# Changing a minibinder against a DUF6188 family protein

The target was a DUF6188 family protein from an unclassified Actinotalea.

Target sequence: MYGLPAATDLSALNGLILLQVCVGQNEVILRFDDTSWIRVESAMRLVPNGATPIQEQDGVLRELFAALGAPIEAVQWTVEGTVRIRFQGRDAHVEIVDDDPHYESFMIQLKDQPAIVV

Starting binder sequence: SDDLTVEERLEALRERAAALGDDVEAVVTPAVDADGNNYVDVEIQRNGPIQIFTLEPYENSDPEEPVFSPDPDPPAVIETYLIRSDGEIVREN

Predicted structure:
């Protein structure tokens, strides 16, 4: 568990179109139209606008499936390893959290850059 | 097998991908963590057929019921391996 590098700039994700949600036994992979990807082994939460985050995988997966084909409209992140993404036309953020020091985290590859191990 | 180098791991994973099928490949990506440690990420991917969308002109078809074909399928990820610079597999799915 390493957090995000201090120089990390995830603003490159803005405008990318979500093409695929791969759901595996231990992971969820988001793939975008510029070949960037996010591979999540950690917890994901749904952060509805003006509401308390919900950590329920079926709700998060429904949000991601509803966002297929939509561009990313907002990205927020912290060096501690939290990433929030909102897709165009959606009222909630999907939040990726690195909150287990022993297991499951996530990786992000921005186009033409080494992948970030969180 | 226990003390393989990164290069030996990559060769073994390429062989594994070949054994899984002609449409399977090992995709290799350099990776780093926040402390500057280097890794190699390997995705074993199954390449799907390119889905060809046929969009008929709306004026010459049923413009009230548009026909959309999905985008070409991205590769399906079958397995992933994160390999530290000393050859240790530190994450595996």
């Amino acid at each position: 568990m390493y957090g995000l590098p201090a120089a990390t700039d995830l603003s490159a994700l803005n405008g990318l179109i979500l093409l695929q949600v791969c759901v595996g036994q231990n992971e969820v992979i988001l793939r975008f139209d510029d070949t960037s990807w996010i591979r999540v082994e950690s917890a994901m939460r749904l952060v509805p606008n003006g509401a308390t985050p919900i950590q329920e995988q079926d709700g998060v997966l429904r949000e991601l499936f509803a966002a297929l084909g939509a561009p990313i409209e907002a990205v927020q992140w912290t060096v501690e390893g939290t990433v929030r993404i909102r897709f165009q036309g959606r009222d909630a953020h999907v939040e990726i959290v690195d909150d287990d020091p022993h297991y499951e985290s996530f990786m992000i590859q921005l186009k033409d850059q080494p992948a970030i191990v969180v | 097998s226990d003390d393989l180098t990164v290069e030996e791991r990559l060769e073994a994973l390429r062989e594994r991908a070949a054994a899984l099928g002609d449409d399977v490949e090992a995709v290799v990506t350099p990776a780093v963590d926040a402390d500057g440690n280097n890794y190699v990420d390997v995705e074993i991917q199954r390449n799907g057929p390119i889905q060809i969308f046929t969009l008929e002109p709306y004026e010459n078809s049923d413009p009230e019921e548009p026909v959309f074909s999905p985008d070409p399928d991205p590769p399906a990820v079958i397995e992933t391996y994160l390999i530290r610079s000393d050859g240790e597999i530190v994450r595996e799915n």

All structures and binding outcomes here were predicted by computation, and none was tested by experiment.

Round 1. The binder was changed from A to E at position 31, E to D at 43, T to M at 80 and L to A at 82. The bottom line was far poorer predicted binding, so the starting sequence remained the working design. Binder E43 had formed salt bridges with target R31 and R39, while A31 had rested on target A115, T80 on target R39, and L82 on target M107 and V117. The variant could not be placed reliably, and no single change could be blamed.

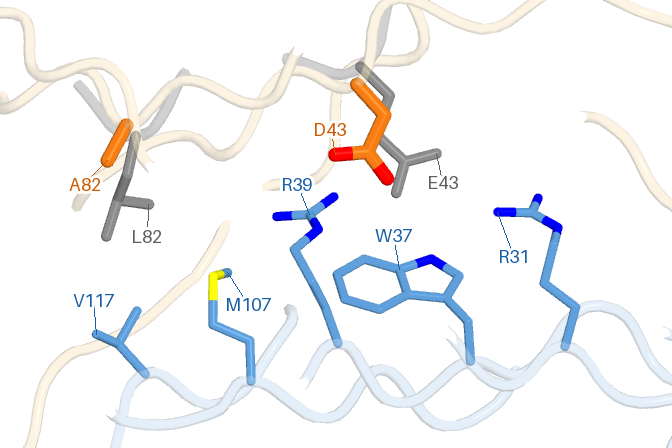
E to D at 43 and L to A at 82 on the earlier pose, with old side chains gray, new ones orange and target R31, W37, R39, M107 and V117 blue. Here and below, any dashes link polar atoms that lie close in one sampled model; the text goes by what most predictions agree on, which may be fewer bonds.

Round 2. With Q to R at position 45 and Y to R at 58, predicted binding improved, and the variant became the working design. Neither arginine explained the gain: position 58 made no lasting contact, and R45 put a positive charge beside target R31, which the glutamine had only grazed. Elsewhere, binder I52 gained packing against target L19, and binder F68 against target F65. These nonpolar contacts may have outweighed the packing lost by binder E43 and P74.

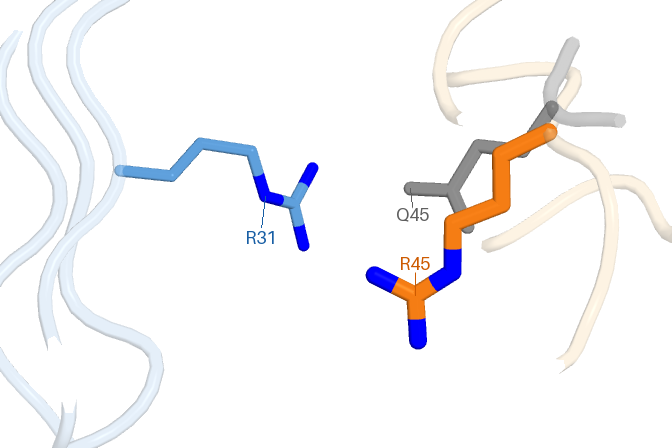
Q to R at position 45, with target R31.

Round 3. Changing D to M at position 33 left the predicted hold on the target far looser, and the change was dropped. The aspartate, on the binder's first strand, had lain against target V117. Methionine might seem a better partner for valine, yet no dependable complex emerged, a result the old contact did not explain.

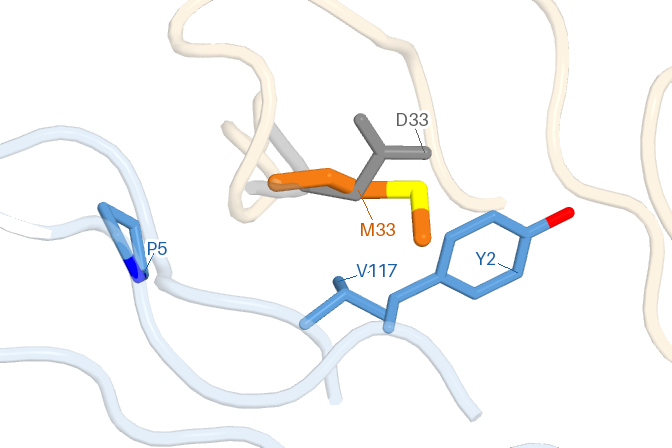
D to M at position 33, with target Y2, P5 and V117.

Round 4. According to the model, P to Y at position 66 with P to L at 74 probably left affinity about the same, and neither was kept. Neither position engaged the target consistently, before or after. Binder R91 gained a salt bridge with target E104, to no evident benefit.

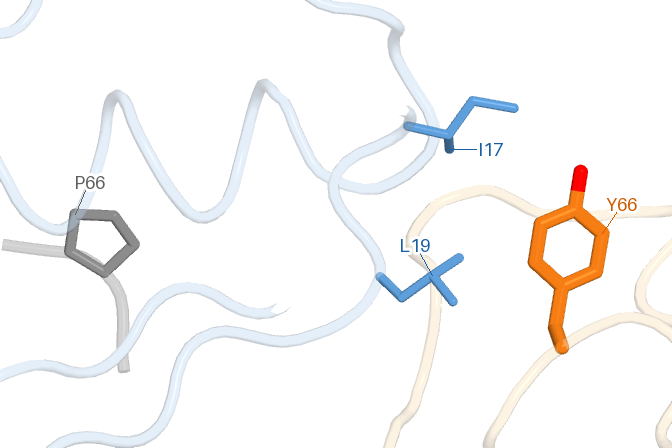
P to Y at position 66, with target I17 and L19 and the old binder laid onto the new pose.

Round 5. For D to A at position 41, the result was far poorer predicted binding, and the aspartate stayed. From the binder's second strand it had formed a salt bridge with target R39 and touched target M107. Alanine has no charge to offer arginine, which may explain why the variant found no reliable position on the target.

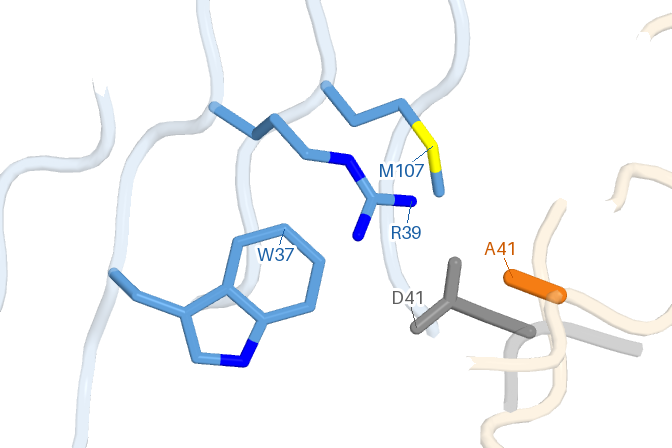
D to A at position 41, with target W37, R39 and M107.

Round 6. With L to V at position 55 and P to Y at 66, predicted binding deteriorated sharply against the working design, and both were discarded. Binder L55 had reached from a loop to target F65, whereas P66 had no regular partner. No credible complex remained to show whether the shorter valine, the tyrosine or their combination was responsible.

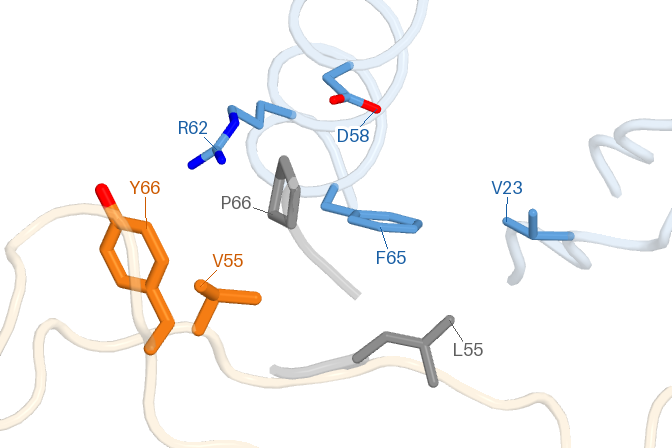
L to V at 55 and P to Y at 66 on the earlier pose, with target V23, D58, R62 and F65.

Round 7. Changing V to Q at position 32 loosened the predicted hold, so valine was retained. Both residues made backbone hydrogen bonds with target A115 and V117, but in the variant binder F68 lost its contact with target F65. Valine's branched side chain favors an extended backbone, so it may have supported the first strand better than glutamine did.

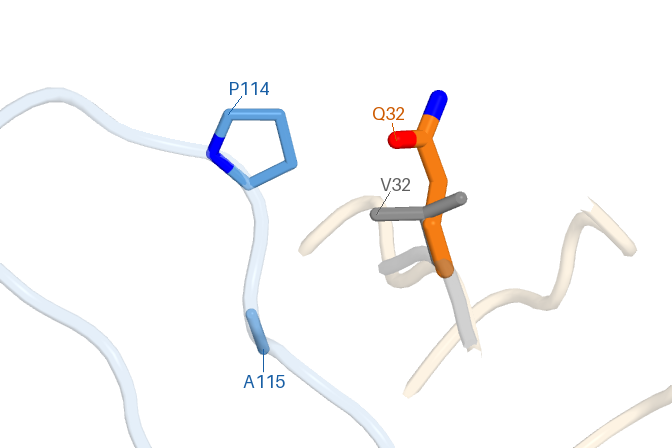
V to Q at position 32, with target P114 and A115.

Round 8. By the model's estimate, D to W at position 33 lowered affinity, and it was not adopted. Tryptophan kept the contact with target V117 and added target Y2, but the binder shifted. Some packing was gained and some lost, and binder D41 came near the like-charged target E104. Since methionine had also fared badly, this site seemed to prefer a small or acidic side chain to a large nonpolar one.

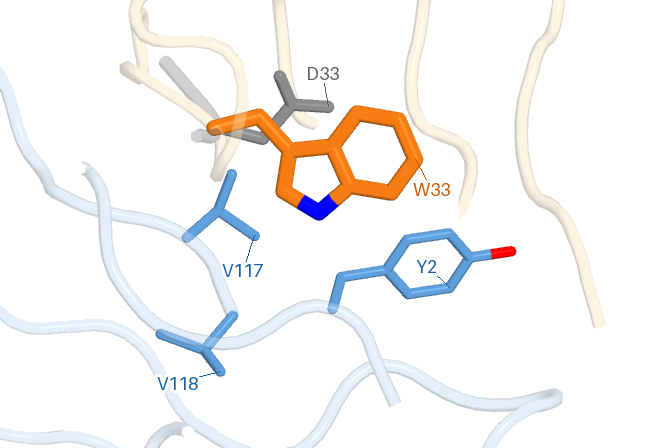
D to W at position 33, with target Y2, V117 and V118.

Round 9. The verdict on Q to L at position 51 was far poorer predicted binding, and the working design stood. This binder loop glutamine had only brushed target L19 and Q20, yet the leucine variant had no trustworthy placement. Such light contact did not account for so large a loss.

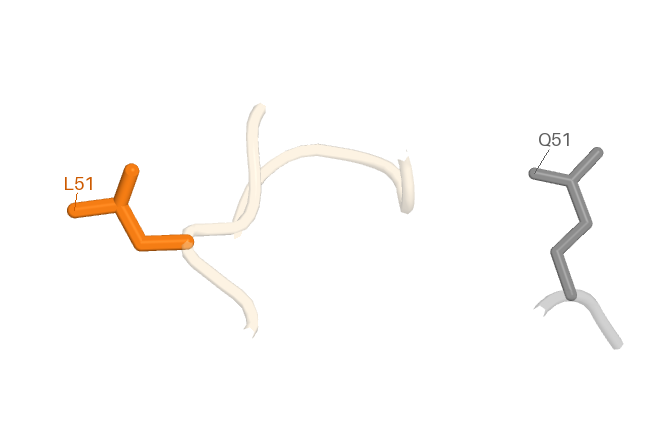
Q to L at position 51 on the earlier pose, with no target residue near enough to draw.

Round 10. After E to D at position 64 and L to F at 82, predicted binding fell far below that of the working design, and both were rejected. Binder E64 had no stable contact, while L82, on the fourth strand, had fitted against target M107 and V117. A rigid ring may have suited that patch poorly, but the changes were not separated and the variant's placement was uncertain.

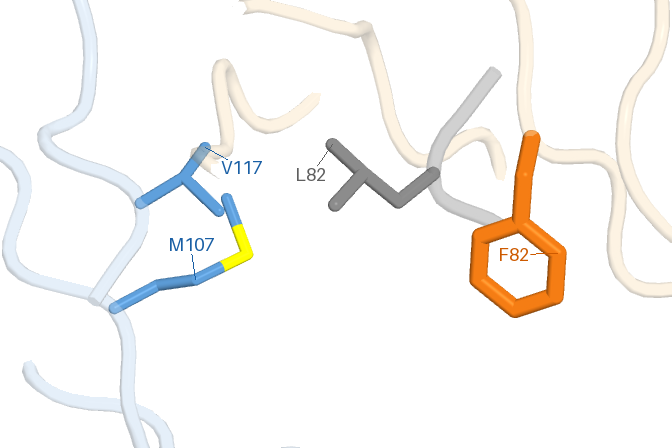
L to F at position 82 on the earlier pose, with target M107 and V117.

Round 11. Changing R to S at position 91 left the modelled hold looser, so arginine stayed. From the binder's fifth strand it had lain against target E104 and hydrogen bonded to the backbone of target V118. Serine instead bonded to target E41. The long, positive side chain plausibly suited these acidic surroundings better than a short, neutral one.

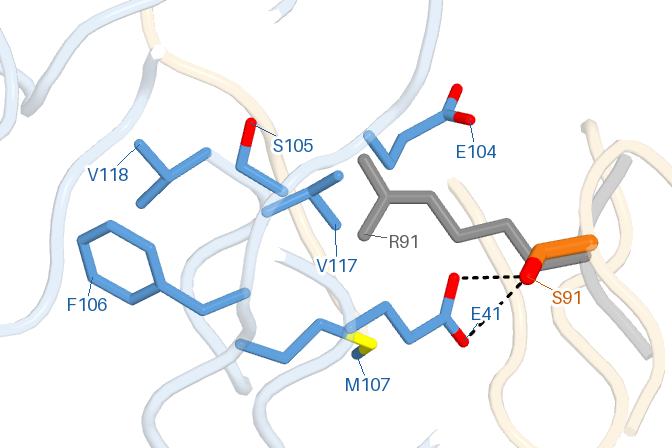
R to S at position 91, with target residues including E41, E104 and V118.

Round 12. The changes were E to D at position 56, E to R at 65, P to Y at 66 and P to F at 75. Per the model they raised affinity, and all four entered the working design. None of the old residues had held a lasting contact, nor did D56. In a shifted pose, binder R65 formed a salt bridge with target E27 and touched target V23 and G24. Binder F75 lay against target R31 while its backbone bonded to target Q20. Binder Y66 and F68 made backbone hydrogen bonds with target V23 and V21, and binder V67 met target Q20 and C22, although binder I52 left target L19. Proline lacks a backbone NH, so replacing it may have helped the third strand pair with the target. However, Y66 had brought no gain in earlier combinations, and the credit belonged to the group.

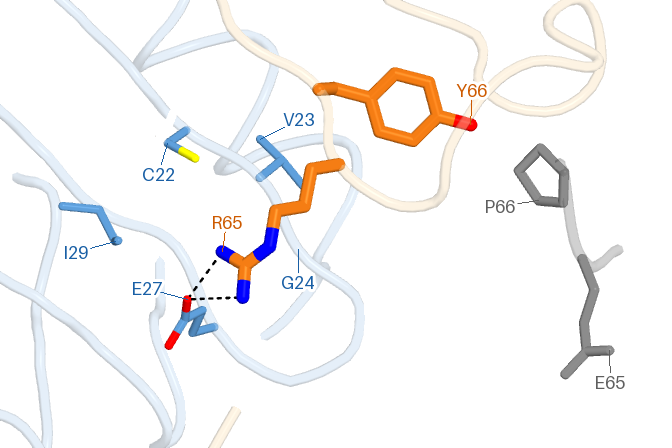
E to R at 65 and P to Y at 66, with target C22, V23, G24, E27 and I29 and the old binder laid onto the new pose.

Round 13. For D to P at position 41, the outcome was far poorer predicted binding, and the change was dropped. The aspartate had still paired with target R39 and touched target M107, whereas the variant gave no convincing complex. Proline can disrupt a strand, but the similar result with alanine pointed to the lost acidic group as a shared cause.

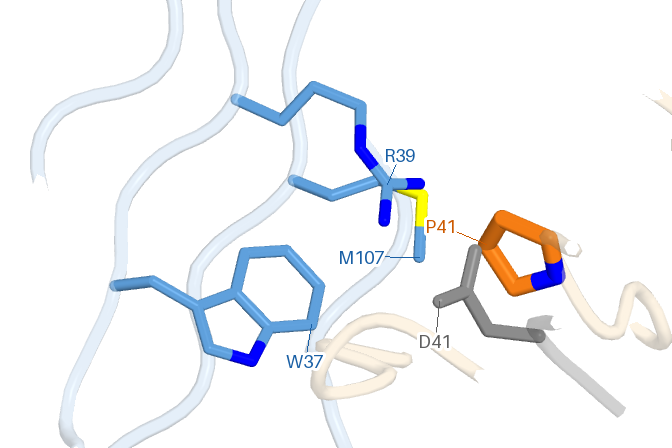
D to P at position 41 on the earlier pose, with target W37, R39 and M107.

Round 14. With A to Q at position 34, E to I at 43, V to N at 67 and D to N at 71, predicted binding deteriorated greatly, and none was kept. Binder A34 had touched target P5, V67 target Q20 and C22, and D71 target L19. Isoleucine could not replace the salt bridges from binder E43 to target R31 and R39. That was one possible cause, but four changes and no reliable structure left the question open.

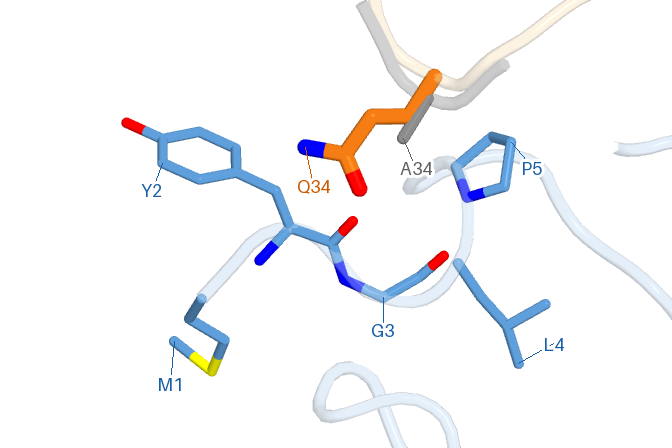
A to Q at position 34, with target M1, Y2, G3, L4 and P5.

Round 15. Changing L to V at position 55, this time alone, left the predicted hold about as it was, and leucine remained. The shorter valine lost contact with target F65, while binder R65 and Y66 lost packing against target G24 and V23. These contacts therefore appeared dispensable in this working design.

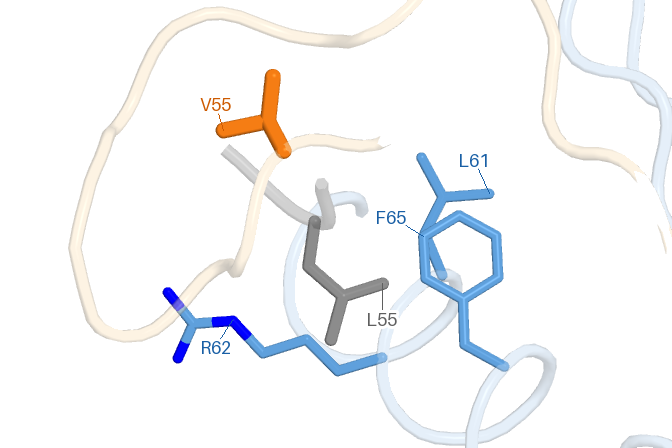
L to V at position 55, with target L61, R62 and F65.

Round 16. According to the model, R to M at position 45 with L to M at 82 greatly lowered affinity, and both were set aside. The first change removed a like charge beside target R31, and the second put a flexible, unbranched chain where leucine had met target M107 and V117. The variant could not be positioned with confidence. Every replacement of binder L82 had accompanied a large loss, suggesting a need for its shape, although it was never changed alone.

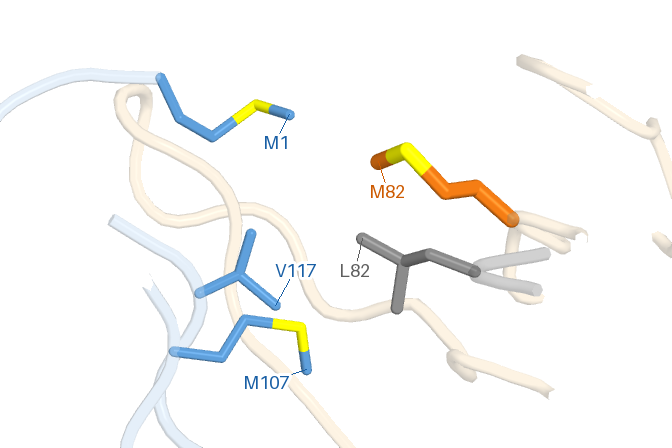
L to M at position 82 on the earlier pose, with target M1, M107 and V117.

Round 17. The bottom line on P to L at position 74 was improved predicted binding, and the change was carried forward. The loop proline had skimmed target Q20, and leucine made no persistent contact. Binder R65 and Y66 also lost packing against target G24 and V23, so the contacts did not explain the gain. The same change had brought no benefit alongside Y66 in round 4, suggesting that its value depended on the surrounding sequence.

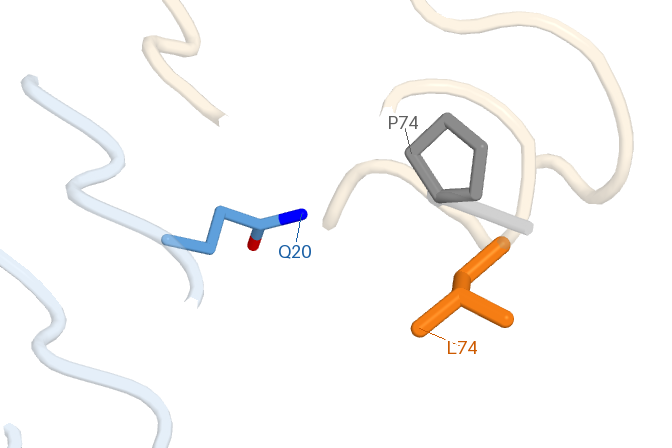
P to L at position 74, with target Q20.

Round 18. With P to A at position 70, predicted binding improved over the working design, and alanine was adopted. The loop proline had rested against target L19 and L68. Alanine kept the L19 contact and added a backbone hydrogen bond to that residue, while binder L74 settled against target Q20. Restoring a backbone NH probably extended the pairing begun by the binder's third strand.

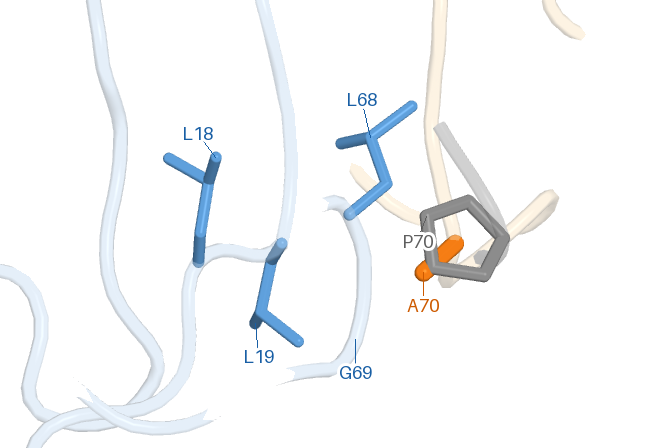
P to A at position 70, with target L18, L19, L68 and G69.

Round 19. Changing E to D at position 43, R to H at 45, Y to H at 66 and F to V at 68 left the predicted hold far looser, and none was kept. Binder D43 preserved the salt bridges with target R31 and R39, H66 kept the backbone bond with target V23, and H45 no longer set a like charge beside target R31. Binder V68, however, only grazed target Q20 and V21, losing both the backbone bond with V21 and the aromatic contact with target F65. This seemed the likeliest cause, although it was not isolated.

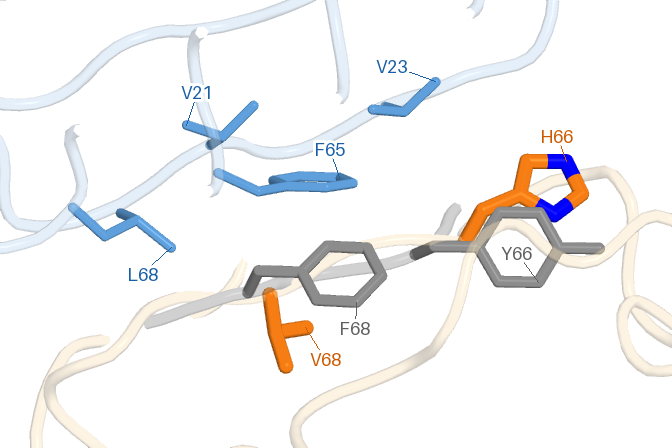
F to V at 68 and Y to H at 66, with target V21, V23, F65 and L68.

The best design was that of round 18, which was predicted to bind far better than the start. It carried R45, D56, R58, R65, Y66, A70, L74 and F75.

Final binder sequence: SDDLTVEERLEALRERAAALGDDVEAVVTPAVDADGNNYVDVEIRRNGPIQIFTLDPRENSDPERYVFSADPDLFAVIETYLIRSDGEIVREN

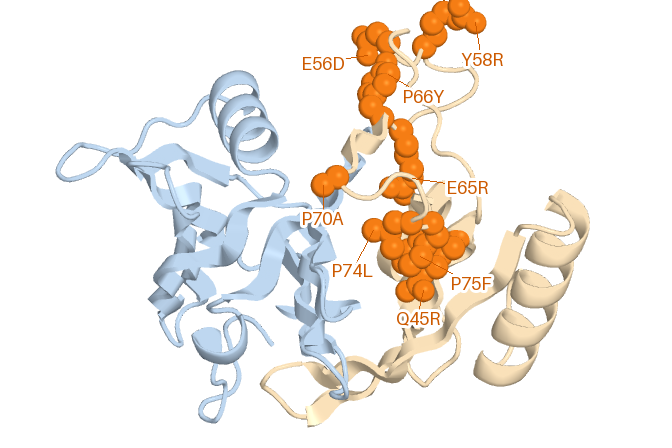
The final complex, with the target pale blue, the binder pale orange and side chains that differ from the start as orange spheres.

The predictions favored a binder that paired its backbone with two target strands. Binder P30 and V32 bonded to target A115 and V117, while binder Y66, F68 and A70 bonded to target V23, V21 and L19. This arrangement appeared to suit a strand-forming valine at 32, residues with a free backbone NH at 66 and 70, and an aromatic ring at 68 to meet target F65.

Around these strands, the favored designs matched charges and covered nonpolar surface. They had acidic residues at binder positions 41 and 43 facing the target's R39 and R31, arginine at 65 for target E27, arginine at 91 for target E41 and E104, and leucine at 82 against target M107 and V117. The predictions weighed against removing the binder's acid at 41, shortening its arginine at 91 to serine, or introducing glutamine at 32, large nonpolar residues at 33 or leucine at 51. Replacing binder E43, F68 or L82 also looked unfavorable, though that evidence came only from combined changes.